# Substitutions in a nanobody against 3-dehydroquinate dehydratase

The target is a 3-dehydroquinate dehydratase from Bacteroidota, an enzyme of the shikimate pathway to aromatic amino acids.

Target sequence: MKIKIMNGPNLNLLGTRQPELYGSTRFEDYFATLSAHFPEVTLSYFQSNHEGALIDELQLMIGQYDGLILNPAAYGHTSIALADALACLDMPIIEVHISDIYQREAYRQHTYTAAYAQHMITGKGLEGYKEAIEKLLRKS

The site combines a helical face (Glu28, Asp29, Phe31, Ala32, Thr33, Ser35 and Ala36) with strand residues (Lys2 and Thr42 through Tyr45) and two loop residues (Pro39 and Tyr65). The binder is a nanobody of 116 residues, numbered sequentially rather than by an antibody scheme.

Starting design: QLQLVESGGGLVQAGGSLRLSCTASGSLWVEGWFRQGPGKEREFVAVIIISTGRTYYVDSVKGRFTISRDNAKNTLYLQMNSLKSEDTAVYYCAAQRVGPELYFYWGKGTRVTVSS

Predicted starting complex, target first:
């Protein structure tokens, strides 16, 4: 089973930025532990601050992956283009947010990308990514 | 192809110790130990991130097992102390190469049997 994790803008700063909100663990370190917990899954990781790069990477997934775990960060709230790219995918999509977006500003409580996700996981910190893999494995 | 060769398995009494070794070459991102007990699925034991030296353990072995790596010799170790009967398993060395898609390459395994 082949799963891609995609992180949107600023998520390369996890572990240093706002640790009270996002924790102090770097995502790359956490990703190693995810990989070890699911050794029969082929994991791929991509992060970009650039909307177009995220779209290009999504297009490369078509026909190649069994699942997508997407944390779109701010682009989830603003990017119809990213959401349109998700509409073209042929695998299950789980949307993840590290913080609980429903307890934040009103403009953060809606994402265009959610229209194409089978599940949304919010407010569980990095554990949300593990839960997302578990949900994908149950539906495969 | 990545070649992984384990050694150090054997029979040991409960409370005893063993040290496993594994040699591997190439540009590795993560290297670690996994185990498969009788009638069980293969499970994570311990991993090390090569570039940082950071280590992670499954909860059942924390404080008893220590993973380490000699980068000059391309050799991974697992020091297993205070062994219990539930530690009985085939232990596999595994590694991931640096790259965009990460999957584990597996050794053939080495058997560890802990007698009561």
């Amino acid at each position: 089973m082949k799963i891609k994790i995609m992180n949107g803008p600023n998520l390369n700063l996890l572990g240093t930025r706002q640790p009270e909100l996002y924790g102090s663990t770097r995502f790359e370190d956490y990703f190693a532990t995810l990989s070890a917990h699911f050794p029969e899954v082929t994991l791929s990781y991509f992060q970009s601050n650039h909307e177009g790069a995220l779209i290009d990477e999504l297009q490369l997934m078509i026909g190649q992956y069994d699942g997508l775990i997407l944390n779109p960060a701010a682009y989830g709230h603003t990017s119809i283009a990213l959401a349109d790219a998700l509409a073209c995918l042929d695998m299950p999509i789980i949307e993840v947010h590290i913080s609980d977006i429903y307890q934040r500003e009103a403009y953060r409580q809606h994402t265009y990308t959610a229209a194409y996700a089978q599940h949304m996981i919010t407010g569980k910190g990095l554990e949300g990514y593990k839960e997302a893999i578990e949900k994908l494995l149950r539906k495969s | 192809q990545l070649q992984l060769v384990e050694s150090g398995g054997g029979l040991v009494q409960a409370g005893g110790s063993l040290r496993l070794s594994c040699t591997a070459s190439g540009s590795l991102w993560v290297e670690g130990w996994f185990r498969q007990g009788p009638g069980k699925e293969r499970e994570f034991v311990a991993v090390i991130i090569i570039s940082t030296g950071r280590t992670y353990y499954v909860d059942s072995v924390k404080g008893r097992f220590t993973i380490s790596r000699d980068n000059a010799k391309n050799t991974l170790y697992l020091q297993m102390n205070s062994l219990k009967s539930e530690d009985t398993a085939v232990y596999y060395c595994a590694a991931q190469r640096v790259g965009p898609e990460l999957y584990f390459y597996w050794g053939k395994g080495t058997r560890v049997t802990v007698s009561s």

All structures and binding effects described here are computed predictions, and none is an experimental finding. Each mutant is made from the best design so far and compared with it.

## Mutant 1: E101I

Here E101I sharply lowers predicted binding. In the starting design, the binder's Glu101 forms a salt bridge with target Lys2 and a hydrogen bond to target Tyr65. Isoleucine has a hydrocarbon side chain and can make neither.

The mutant cannot be placed reliably on the target, so its contacts are unknown. One reading is that the starting interface has too little support elsewhere to give up these polar links. The starting design is retained.

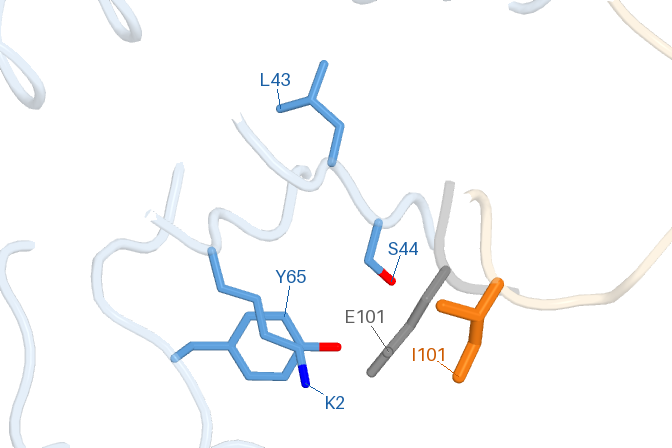
E101I laid onto the earlier design's pose, with the old side chain gray, the new one orange, and target Lys2, Leu43, Ser44 and Tyr65 blue. Only one of the repeated predictions is pictured each time, with dashes for its possible hydrogen bonds; only those that persist from model to model count as bonds in the text.

## Mutant 2: Y56S and L102F

With Y56S and L102F together, predicted binding suffers greatly. Beforehand, the binder's Tyr56 rests against target Thr33, while its Leu102 lies against target Phe31 and shares a backbone hydrogen bond with target Leu43.

No dependable bound structure emerges for the mutant. Serine may be too small to cover Thr33, but the loss cannot be assigned to either substitution alone. The pair is set aside.

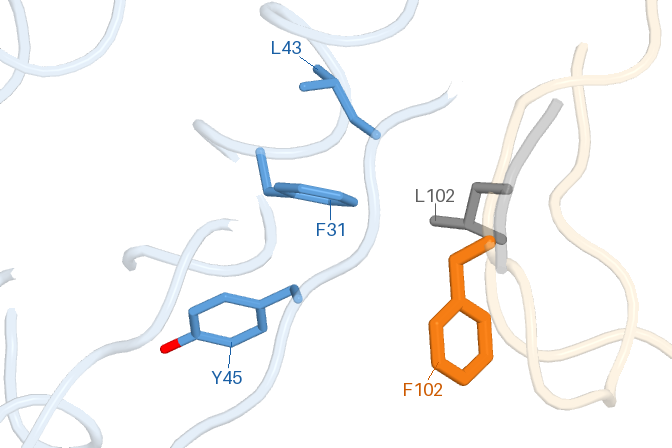
L102F beside target Phe31, Leu43 and Tyr45.

## Mutant 3: Y56W

In terms of binding the target, Y56W is predicted to make the binder far inferior to the best design so far. The substitution replaces the tyrosine ring that meets target Thr33 with a larger, two-ring indole.

The mutant's position on the target is uncertain, so contacts cannot explain the result. Plausibly, the space beside the helix does not readily accommodate tryptophan, even though the side chain stays aromatic. The binder keeps Tyr56.

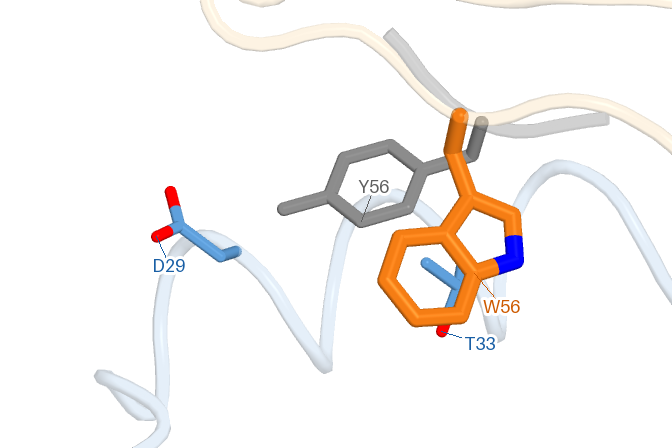
Y56W beside target Asp29 and Thr33.

## Mutant 4: L102F and F104W

Carrying L102F and F104W, the binder is expected to attach to the target more firmly. Its Phe102 does what the leucine did, touching target Phe31 and pairing through its backbone with target Leu43, but now sets one aromatic ring against another.

At binder position 104, tryptophan preserves the phenylalanine's packing against target Ser35, Ala36 and Pro39. It also adds hydrogen bonding to Ser35, including its backbone. The indole NH is a donor that phenylalanine lacks, which suits a patch that mixes nonpolar surface with oxygen atoms. Either substitution, or both, may supply the gain, and both are carried forward.

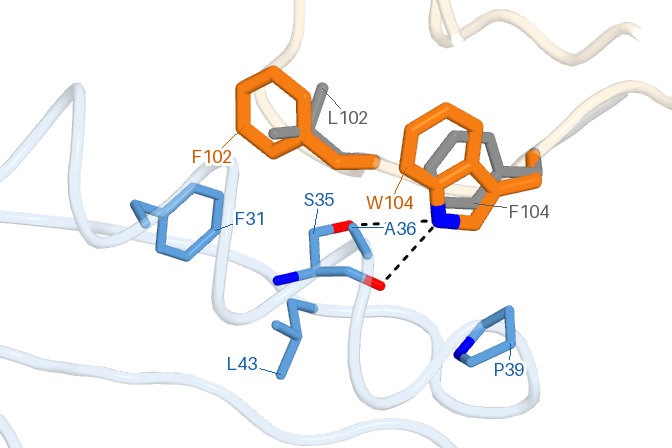
L102F and F104W with target Phe31, Ser35, Ala36, Pro39 and Leu43.

## Mutant 5: E101I

Here E101I, now made alongside binder Phe102 and Trp104, raises predicted binding. The salt bridge to target Lys2 and the hydrogen bond to target Tyr65 disappear, and Ile101 lies against Lys2 instead. Lysine is charged only at its tip, and its long hydrocarbon stem can partner a nonpolar group. Next door, the binder's Pro100 gains a backbone hydrogen bond with the backbone of target Tyr45.

The same substitution is strongly unfavorable in mutant 1, so its effect depends on the surrounding sequence. A likely interpretation is that a better anchored loop can afford to exchange a charge pair for closer pairing with the target strand. Ile101 joins the best design so far.

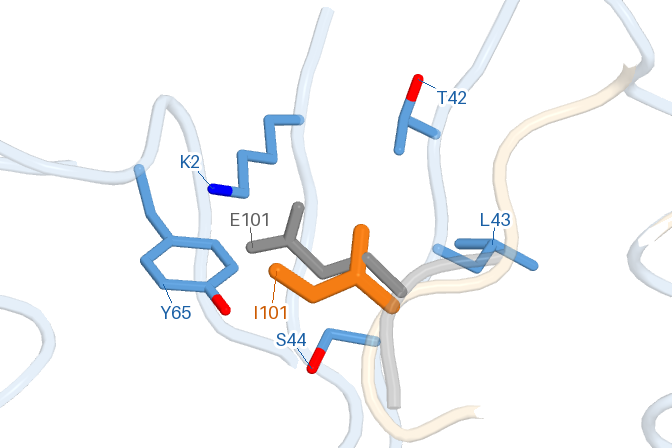
E101I among target Lys2, Thr42, Leu43, Ser44 and Tyr65.

## Mutant 6: W104F

On reverting to phenylalanine with W104F, modelled binding suffers badly. The binder's Phe104 still covers target Ser35, Ala36 and Pro39, but the hydrogen bonding from this position to Ser35 is gone.

This mutant isolates one of the substitutions of mutant 4 and shows that tryptophan matters greatly in the current design. Since the packing partners are unchanged, the indole's donor group is the probable reason, perhaps helped by its broader surface. Trp104 stays.

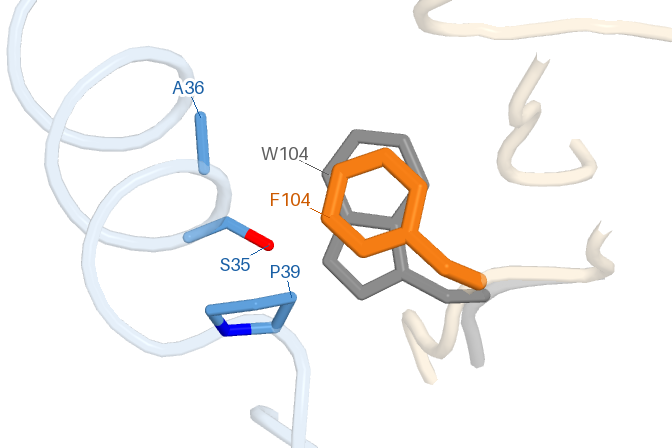
W104F beside target Ser35, Ala36 and Pro39.

## Mutant 7: V47Y and Y103D

V47Y and Y103D together are predicted to leave the binder much inferior to the best design so far. Before the change, binder Val47 only grazes target Ala36, and binder Tyr103 leans on target Thr42.

The mutant has no trustworthy placement. A tyrosine at position 47 might crowd the target helix, while an aspartate at 103 would replace a broad ring with a short, charged group that is costly to bury. These possibilities cannot be separated, and neither substitution is kept.

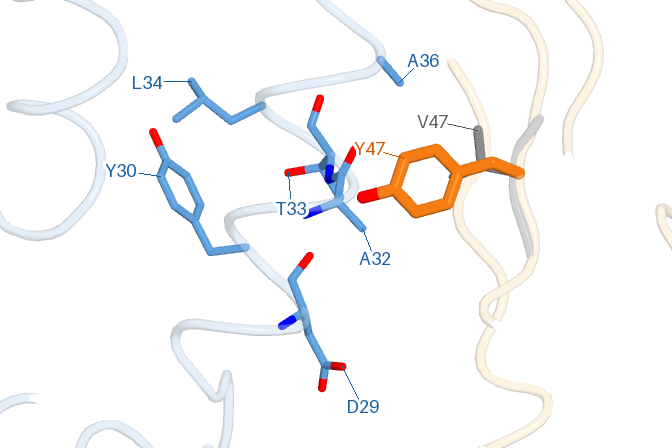
V47Y laid onto the earlier design's pose, near target residues including Asp29, Ala32, Thr33 and Ala36.

## Mutant 8: W29Y

Carrying W29Y, the binder is expected to attach with about equal firmness. Like the tryptophan, its Tyr29 sits against target Phe31 and Ala32, and it adds hydrogen bonds to the backbone of target Glu28 and Ala32. Elsewhere, binder Arg54 loses its packing against target Asp29.

New hydrogen bonds need not bring a net gain, because polar groups give up water to form them. That cost and the lost packing may offset the benefit here. The design retains Trp29.

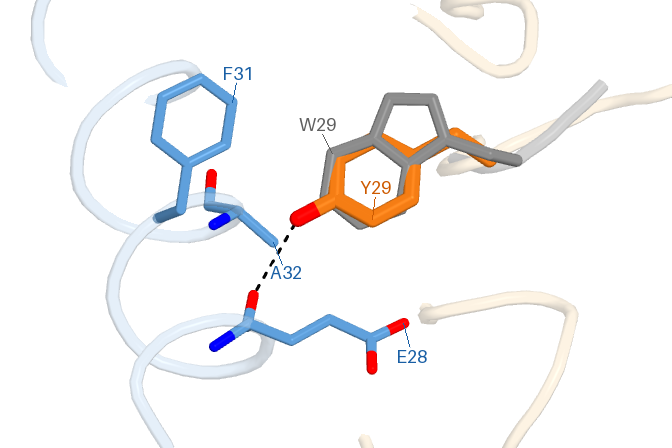
W29Y beside target Glu28, Phe31 and Ala32.

## Mutant 9: I101N

Here I101N lowers computed binding. Where the binder's isoleucine rests against target Lys2, asparagine makes only glancing contact with target Lys2, Leu43, Ser44 and Tyr65. The backbone bond between binder Pro100 and target Tyr45 is also lost.

Asparagine offers neither the charge of glutamate nor the nonpolar surface of isoleucine, so it appears to lack a good way of engaging the lysine. Ile101 remains.

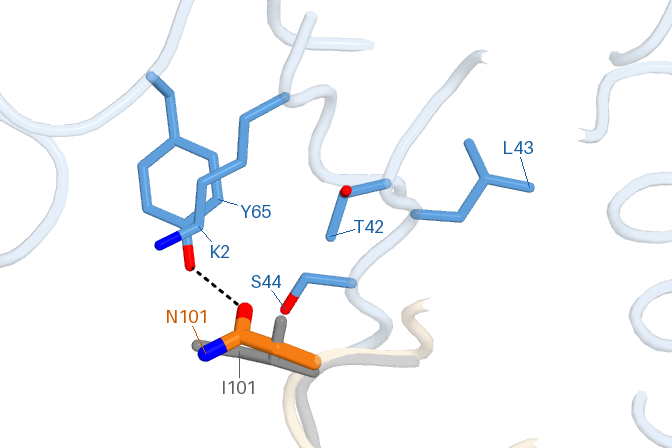
I101N among target Lys2, Thr42, Leu43, Ser44 and Tyr65.

## Mutant 10: V30L

With V30L, predicted binding improves. The binder's Val30 scarcely reaches target Ala32, whereas leucine, longer by one carbon, packs against it. Binder Val47 also settles onto target Ala36. Alanines leave shallow nonpolar spaces on a helix, which a partner needs sufficient reach to fill.

There are losses too. Binder Gln96 gives up its hydrogen bond to target Ser35. Binder Trp104 loses its bond to the Ser35 side chain and its packing on Ala36, though it still bonds to the Ser35 backbone. The closer nonpolar fit seems to outweigh these costs, and Leu30 is carried forward.

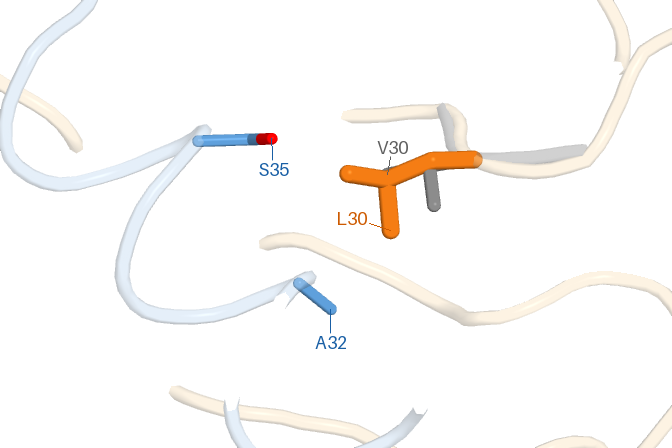
V30L beside target Ala32 and Ser35.

## Mutant 11: Y56L and I101V

In terms of predicted binding, Y56L and I101V leave the binder on par with the best design so far. Its Leu56 maintains the contact with target Thr33, and its Val101 the contact with target Lys2. Binder Gln96 regains its hydrogen bond to target Ser35.

Both positions seem able to work with a somewhat smaller nonpolar side chain, although opposing effects could be cancelling. Neither substitution is adopted.

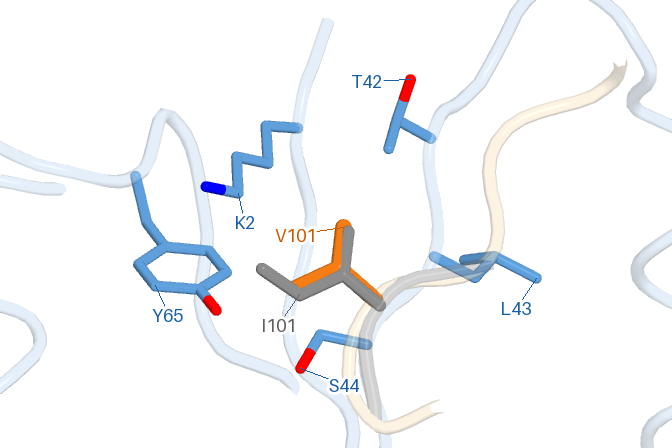
I101V among target Lys2, Thr42, Leu43, Ser44 and Tyr65.

## Mutant 12: Y56F and P100E

Carrying Y56F and P100E, the binder is predicted to hold the target about as firmly as before. Its Phe56 touches target Asp29 as well as Thr33, suggesting that the tyrosine hydroxyl is dispensable. Its Glu100 keeps the backbone hydrogen bond to target Ser44 but loses the one with target Tyr45, perhaps because the loop is less constrained without proline.

A gain at one position may balance a loss at the other. Tyr56 and Pro100 are retained.

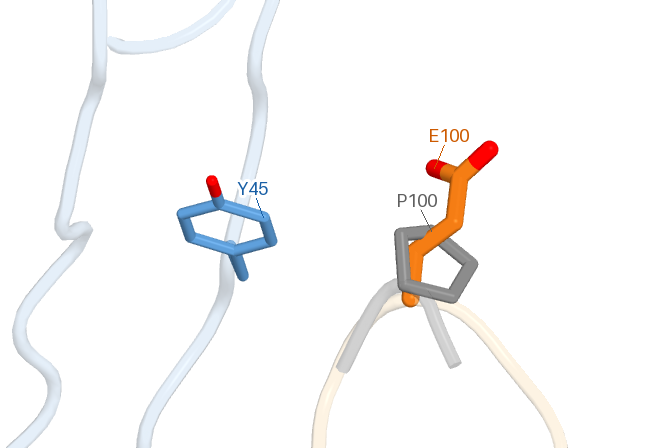
P100E beside target Tyr45.

## Mutant 13: I49L

Here I49L keeps modelled binding roughly steady. The binder's Ile49 contacts target Asp29 and Ala32, while leucine shifts to Glu28 and Asp29. Binder Tyr56 also gains a hydrogen bond to Asp29.

The two side chains have the same volume and differ in branching, so this looks like an exchange of comparable patches on the helix. Ile49 stays.

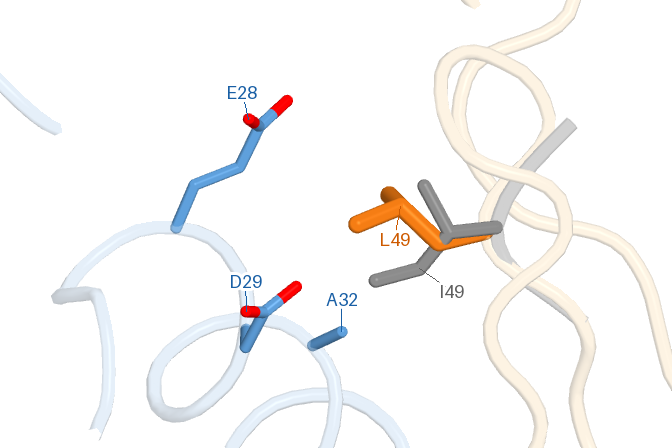
I49L beside target Glu28, Asp29 and Ala32.

## Mutant 14: R54S

With R54S, predicted binding is essentially unaffected. The binder's Arg54 lies along target Asp29 and forms a salt bridge with it, whereas serine hardly reaches that residue.

The lost contacts alone would suggest a penalty. Possibly the salt bridge earns little once the costs of displacing water and immobilizing a flexible arginine are paid. The design keeps Arg54.

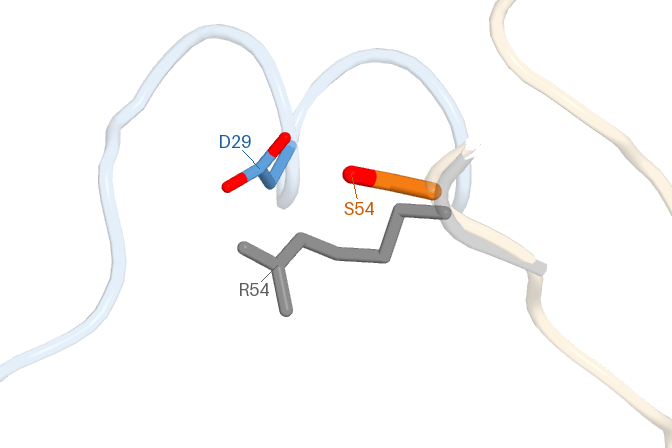
R54S beside target Asp29.

## Mutant 15: F102L and Y103Q

In terms of binding the target, F102L and Y103Q are predicted to make the binder inferior to the best design so far. Its Leu102 preserves the contacts with target Phe31 and Leu43, but Gln103 finds no lasting partner where the tyrosine lay on target Thr42. Binder Pro100 also loses its backbone bond with target Tyr45.

Binder Gln96 and Trp104 regain hydrogen bonds to target Ser35, evidently without making up the difference. Weaker support along the target strand is a plausible cause, although neither substitution is tested alone. Both are set aside.

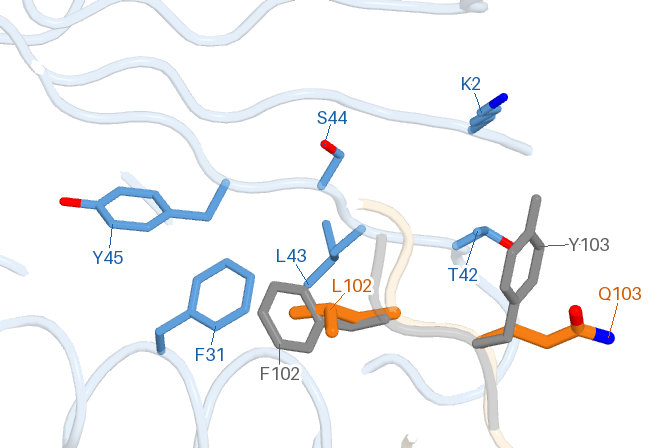
F102L and Y103Q with target Lys2, Phe31 and Thr42 through Tyr45.

## The design with V30L, E101I, L102F and F104W

The best design overall is mutant 10, which carries these four substitutions. It is predicted to bind far better than the starting design, and its interface is modelled with confidence.

Final design: QLQLVESGGGLVQAGGSLRLSCTASGSLWLEGWFRQGPGKEREFVAVIIISTGRTYYVDSVKGRFTISRDNAKNTLYLQMNSLKSEDTAVYYCAAQRVGPIFYWYWGKGTRVTVSS

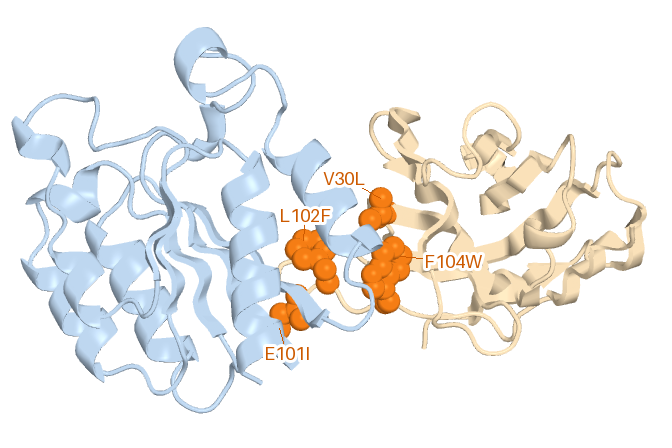
The whole final complex, with the target pale blue, the binder pale orange, and the side chains that differ from the start as orange spheres.

## What the target wants from a binder

The predictions favor a largely nonpolar surface over the target helix, joined to a loop that pairs with the target strand. The clearest preference is for tryptophan at binder position 104, which both packs near target Pro39 and hydrogen bonds to the Ser35 backbone. Leucine is favored over valine at binder position 30, where it reaches target Ala32. Binder Phe34, Phe44 and Trp106 complete the cover of target Ala36 and Pro39, though their importance is untested.

Along the strand, the favored arrangement has backbone hydrogen bonds from binder positions 100 and 102, with aromatic residues at 102 and 103 facing target Phe31 and Thr42. Once Phe102 and Trp104 are present, a branched nonpolar residue at 101 suits target Lys2. There is more freedom at binder positions 29 (tryptophan or tyrosine), 49 (isoleucine or leucine) and 54 (arginine or serine). Leucine and phenylalanine also appear acceptable at 56.

The predictions argue against phenylalanine at binder position 104 and asparagine at 101, and, in the starting design, against tryptophan at 56 or isoleucine at 101. Serine at 56, tyrosine at 47, and aspartate or glutamine at 103 also call for caution, although each appears only in a double mutant.